Client: How does a nanobody grip a surface that mixes acidic side chains and arginines with small nonpolar patches? My target is a bacterial MarR family transcriptional regulator.

Target sequence: MGETTAPTPITQPTETRWLDDVEMRAWRSYVETQADLNTAIEADLRPTGLSLGDYQVLVFLSEAPDQRLRMCDLADDLQLSPSGLTRRLDGIVRRGWVERVGSDDDRRVMLAALTPEGRATLECAAPTHVDSVRRRLVDLLDEDELATLATIFDKVRTALDDA

Starting nanobody: QVQLQESGGGLVQAGGSLRLSCAAAGRTSRLRSMGWFRQAPGKEREFVGTMYLSDGYTYYADSVKGRFIISRDNAKNTVYLQMNSLKPEDTAVYYCAAIVRRGLSLFREVYWGQGTQVTVSS

The predicted pose of the binder on its target:
Amino acid sequence: MGETTAPTPITQPTETRWLDDVEMRAWRSYVETQADLNTAIEADLRPTGLSLGDYQVLVFLSEAPDQRLRMCDLADDLQLSPSGLTRRLDGIVRRGWVERVGSDDDRRVMLAALTPEGRATLECAAPTHVDSVRRRLVDLLDEDELATLATIFDKVRTALDDA
Amino acid sequence: QVQLQESGGGLVQAGGSLRLSCAAAGRTSRLRSMGWFRQAPGKEREFVGTMYLSDGYTYYADSVKGRFIISRDNAKNTVYLQMNSLKPEDTAVYYCAAIVRRGLSLFREVYWGQGTQVTVSS
């Protein structure tokens, strides 16, 4: 009994190497699941009174030295333009969670600083967010799947970091 | 995962100087800042100073401004804390701390060294 060869899909000439069925399934699964997951996590967070964007600002500042960051660094971490950061911060500052402060060392440098109220708000919301991440992703996977997931994205991140 | 190793602590008389070093190893390509904290016995850990690694901008606690200087080597994997005009109240364990660049990290990711003792005698 001879081996049956399936037809090889026709690839584009040397210009474009289109994804095959396996590659396309992996790509669509990542893109669509990432979008759906983010939407679900943001909905889970809403009862805390924080948008996901608000939560991210508070977390980044809570992790920063002296709980403050230069506006340029915060914008970069959030992948926002300067104007995008300003809009994100306006509501957060109005609610008293973050304040804009000038640097004593360089008056041209503005920092965003986490207030005690902002820290307290973050601490109240964090359990809700952790529970959401567990329910939506972590508890669905076993230890080997979690390790494989981390390995897959480590490969991608390393390639992106290389200049 | 970033690993931090402090060195350079010791005993010094008031008015003296010490230089601490902190070397970073592991996944250092995403480091955003490296800095220093200290903890005296019975007190909470307090901020000393930090350096943003992209442009070398430094920021210090008021209690050490003008006396402490953060610098780095050309590889950007080692930062130093030059401590001048030391006072007995500077006595503490000094910890290196590093923050990495992240996208949507929603959990705290600050890396700490093991600490190095600085003792300033009067």

Consultant: Charged groups need partners to compensate for the water they shed, while nonpolar patches need a close fit. Every structure and change in binding here is computed, not measured. Numbering runs sequentially along each chain, without an antibody scheme.

Client: Take I99T in CDR3. Ile99 rests against the target's Ala64 and Pro65.

Consultant: The replacement is predicted to be harmless but no help, so the starting design remains the baseline. The smaller threonine keeps only the Pro65 contact.

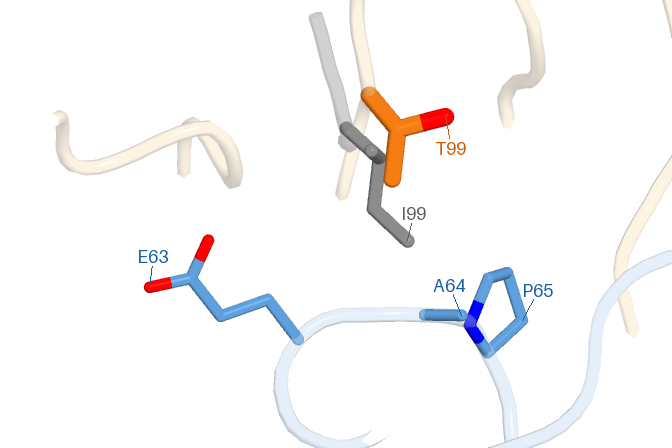
I99T beside target Glu63, Ala64 and Pro65, with the old side chain gray, the new one orange and target residues blue. Dashes in these pictures mark polar contacts in a single prediction; some don't hold up in repeat predictions, and the text doesn't count them.

Client: What about R101Y with F107V? Arg101 grazes target Asp76 and Asp77, and Phe107 lies against target Val130.

Consultant: This candidate is expected to be a weaker binder. No reliable pose emerges, so lost charge and lost nonpolar bulk are both possible causes.

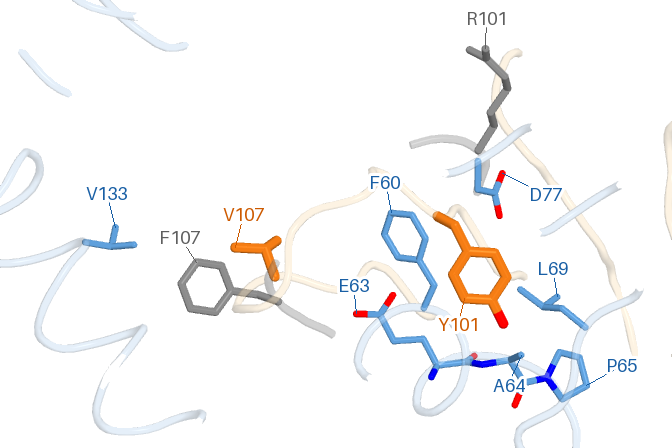
R101Y and F107V overlaid on the baseline pose, near target Phe60, Glu63, Asp77 and Val133.

Client: And R101N with F107G, at those same CDR3 contacts?

Consultant: The modelled interface deteriorates, again without a dependable pose. Both pairs remove a positive charge near target aspartates, which may matter, but neither isolates it.

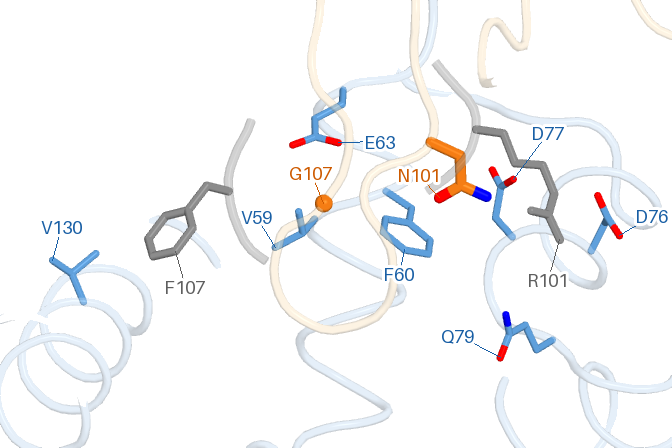
R101N and F107G overlaid on the baseline pose, near target Asp76, Asp77 and Val130.

Client: Back at Ile99, over target Ala64 and Pro65, what does I99F do?

Consultant: It is expected to enhance affinity, and it joins the baseline. Phenylalanine keeps both contacts and reaches target Glu63, probably because its broad ring covers more of this stretch.

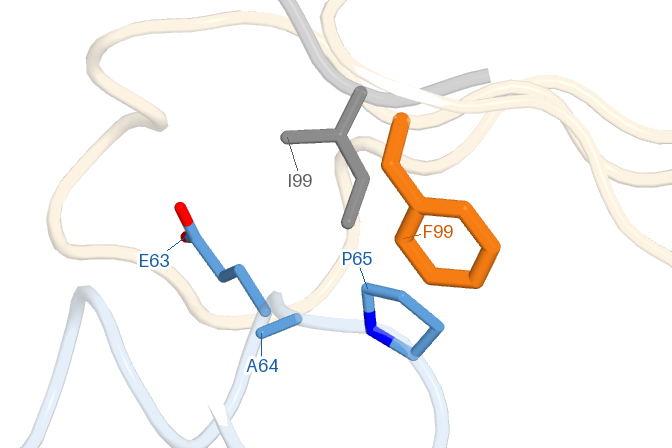
I99F beside target Glu63, Ala64 and Pro65.

Client: Consider L106T with F107L. In this baseline, Leu106 meets target Val130, while Phe107 only brushes target Glu63.

Consultant: Predicted binding is about unchanged, and the baseline stays. Thr106 meets target Tyr55 and Gln56 and hydrogen-bonds to target His129, while Leu107 remains peripheral. Polar contact may simply substitute for nonpolar contact.

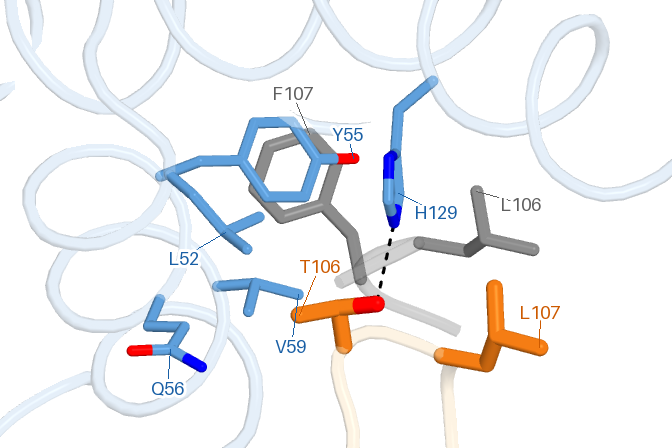
L106T and F107L, with the old binder overlaid on the new pose, near target Tyr55, Gln56 and His129.

Client: How about S29A with Y57R? Ser29 in CDR1 skims target Asp161. Tyr57 in CDR2 lies against target Arg70 and Val109 and hydrogen-bonds to target Ser103.

Consultant: Together they are expected to reduce affinity sharply, and the pose becomes uncertain. Exchanging a fitted ring for a positive charge beside Arg70 is a plausible cause, although S29A cannot be excluded.

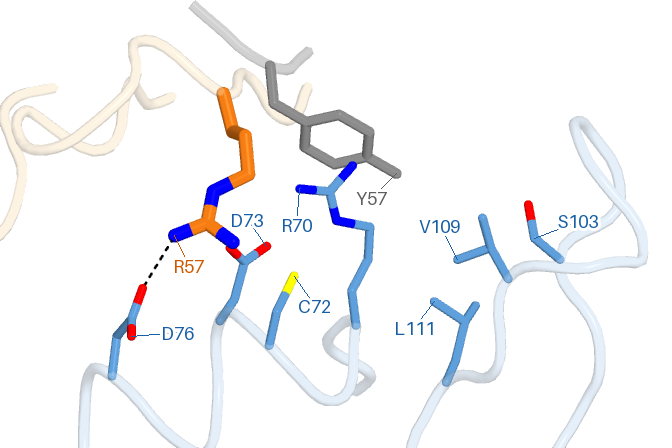
Y57R beside target Arg70, Ser103 and Val109.

Client: And S29T with S33K? These serines lightly touch target Asp161 and Pro65, respectively.

Consultant: The pair is predicted to be harmless and is not retained. Thr29 stays marginal and Lys33 finds no lasting partner. The pose shifts, with contact gains and losses that apparently cancel.

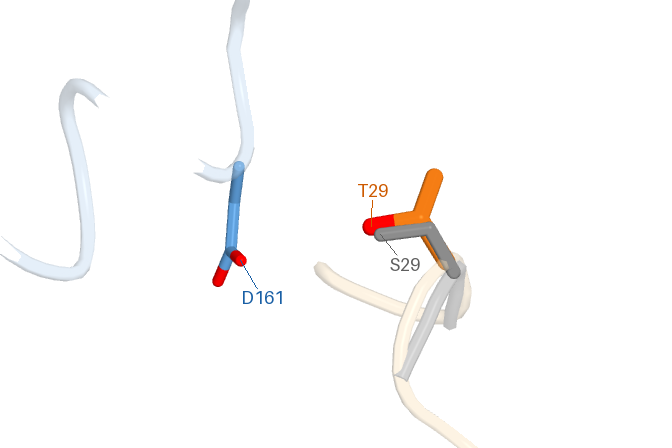
S29T near target Asp161, with the old binder overlaid on the new pose.

Client: What of Y52H? Tyr52 in CDR2 leans on target Arg70 and Asp73.

Consultant: The modelled interface holds level, so the baseline stands. Histidine hydrogen-bonds to Asp73, perhaps offsetting the lost contact with Arg70.

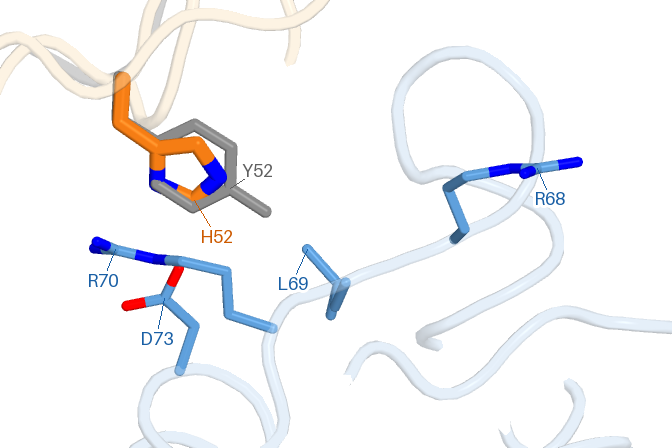
Y52H beside target Arg70 and Asp73.

Client: Nearby, the binder's Asp55 forms a salt bridge with target Arg70. What happens with D55W?

Consultant: That is predicted to be very harmful, leaving no trustworthy pose. Losing the charge pair is the likely reason, though tryptophan's bulk could contribute.

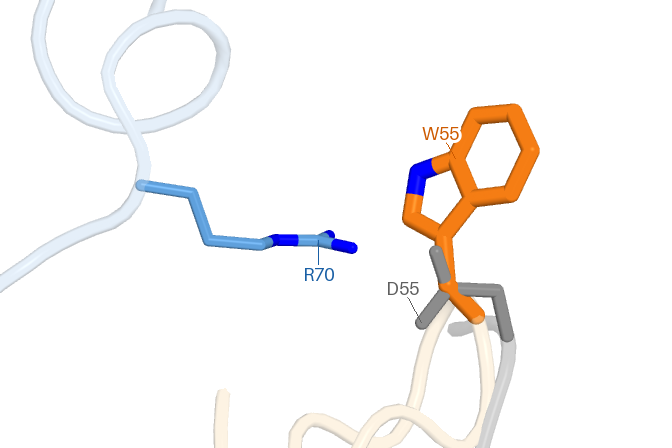
D55W overlaid on the baseline pose, beside target Arg70.

Client: Take F99V with L104R. Phe99 covers target Glu63, Ala64 and Pro65, while Leu104 just reaches target Val59.

Consultant: This candidate is expected to be a far weaker binder, with no settled pose. Valine probably covers less surface, and arginine may suit Val59 poorly, but their effects cannot be separated.

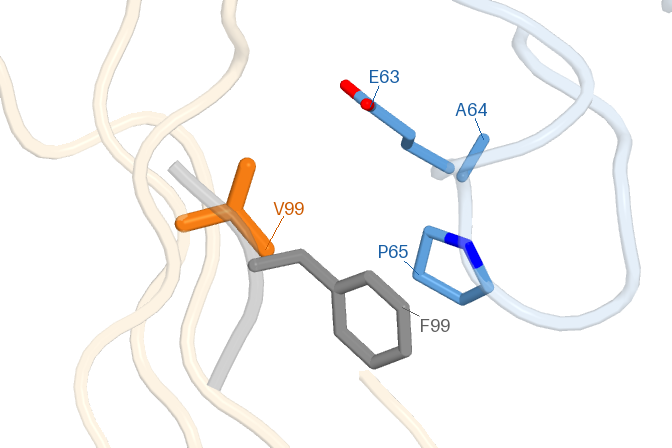
F99V beside target Glu63, Ala64 and Pro65.

Client: What about Y52R with F107V? Tyr52 contacts target Arg70 and Asp73, and Phe107 grazes target Glu63.

Consultant: Expected affinity hardly moves, and neither is kept. Arg52 forms salt bridges with target Asp73, Asp76 and Asp77, while Val107 has no stable contact. The binder's Tyr57 and Tyr59 lose their earlier hydrogen bonds, which may cancel any benefit.

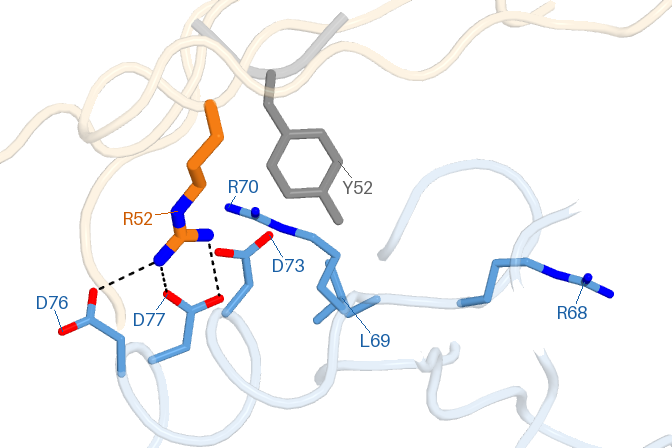
Y52R beside target Arg70, Asp73, Asp76 and Asp77.

Client: And R102Y? Arg102 in CDR3 rests on target Asp77.

Consultant: It is predicted to be harmless, leaving the baseline as it is. Tyrosine scarcely reaches Asp77, suggesting that this contact is dispensable here.

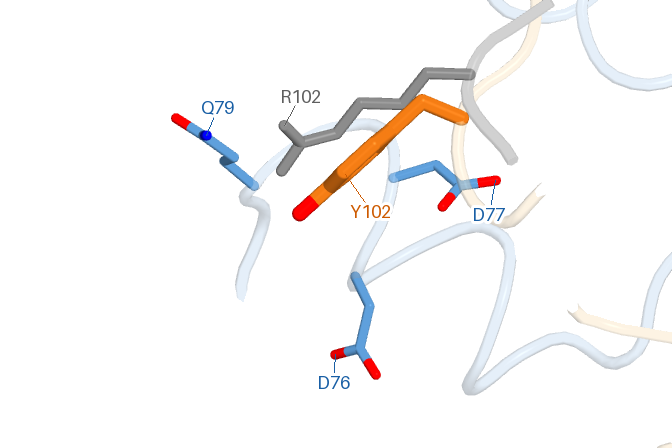
R102Y beside target Asp76, Asp77 and Gln79.

Client: Suppose R102S, at that Asp77 contact, comes with Y59H. Tyr59 in CDR2 hydrogen-bonds to the target backbone at Pro65 and Arg68, and lies against target Arg68 and Leu111.

Consultant: The modelled interface neither improves nor deteriorates, so the pair is dropped. His59 keeps contact with Arg68 and hydrogen-bonds to target Asp66, while Ser102 meets target Phe60. The new partners seem to compensate.

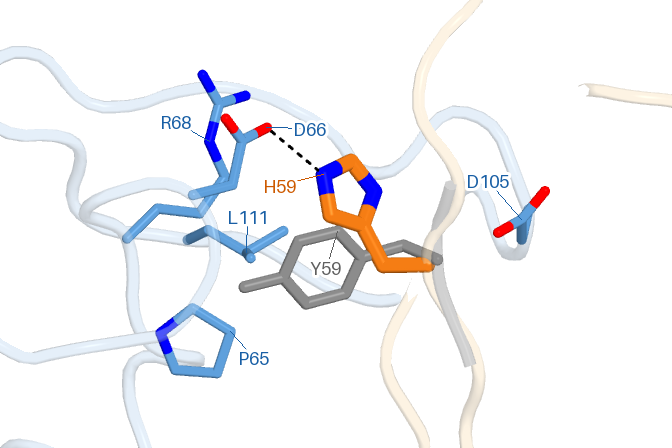
Y59H beside target Pro65, Asp66, Arg68 and Leu111.

Client: How do Y52A and L106P fare? Tyr52 sits against target Arg70 and Asp73, and Leu106 against target Val130.

Consultant: They are predicted to be helpful, and both enter the baseline. Their own contacts don't explain it: Ala52 only brushes Arg70, and Pro106 has no steady partner. The effect may be indirect, since the binder's Arg32 gains salt bridges to target Asp73 and Asp76, and its Arg102 to target Glu63.

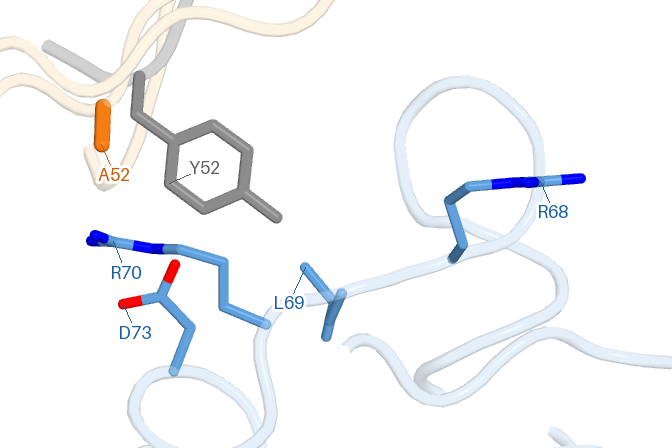
Y52A beside target Arg70 and Asp73.

Client: What about S105W with R108K in CDR3? Ser105 has no consistent contact, and Arg108 leans on target Glu63.

Consultant: The modelled interface improves, and both are kept. In a shifted pose, Trp105 lies across target His129, Val130 and Val133, and the backbone of Lys108 hydrogen-bonds to Glu63. The binder's Pro106 now meets target Leu122 and Ala126, although the recent salt bridges to Asp76 and Glu63 disappear. Covering nonpolar helix surface plausibly outweighs those losses, but neither replacement is isolated.

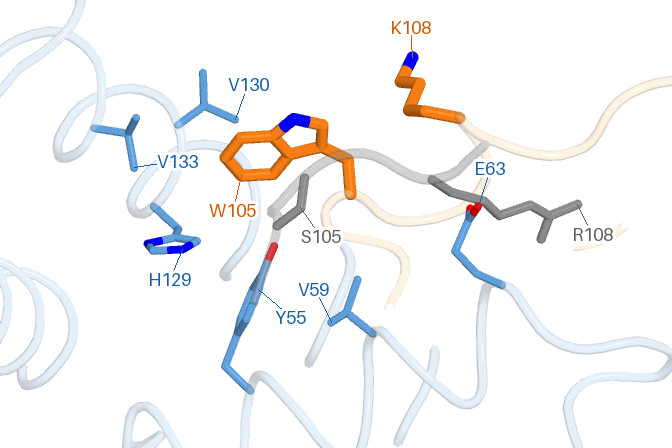
S105W and R108K, with the old binder overlaid on the new pose, near target Glu63, His129, Val130 and Val133.

Client: Which design comes out best overall?

Consultant: That last candidate, carrying Y52A, I99F, S105W, L106P and R108K. It is expected to be a far stronger binder than the starting design.

Its sequence: QVQLQESGGGLVQAGGSLRLSCAAAGRTSRLRSMGWFRQAPGKEREFVGTMALSDGYTYYADSVKGRFIISRDNAKNTVYLQMNSLKPEDTAVYYCAAFVRRGLWPFKEVYWGQGTQVTVSS

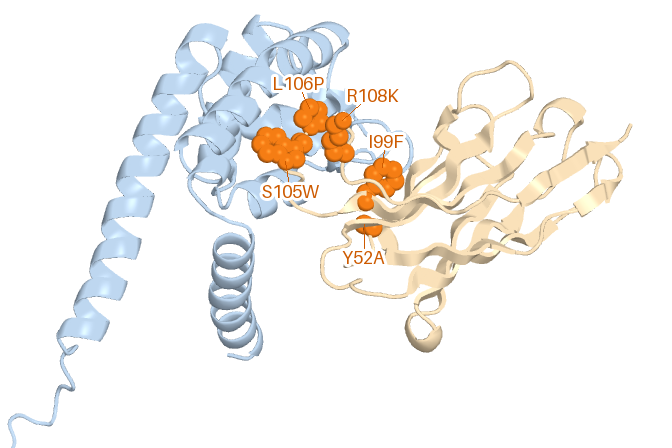
The final complex, with the target pale blue, the binder pale orange and side chains that differ from the start as orange spheres.

Client: So what does this target want from a binder?

Consultant: The predictions favor nonpolar rings in CDR3: Phe99 over target Ala64 and Pro65, and Trp105 and Pro106 along the target helix from Leu122 to Val133. Only Phe99 shows its benefit as a lone replacement. The backbone of binder residues 107 to 109 adds hydrogen bonds to target Glu63.

They also favor keeping acidic Asp55 and aromatic Tyr57 against target Arg70, and basic Arg32 against target Asp77. Binder positions 52, 59 and 102 appear more tolerant, and extra salt bridges do not guarantee a gain.

They disfavor trading Asp55 for a bulky neutral ring. Less certainly, because the evidence comes from paired replacements, they argue against arginine at binder positions 57 or 104, shrinking Phe99, and replacing Arg101 and Phe107 together.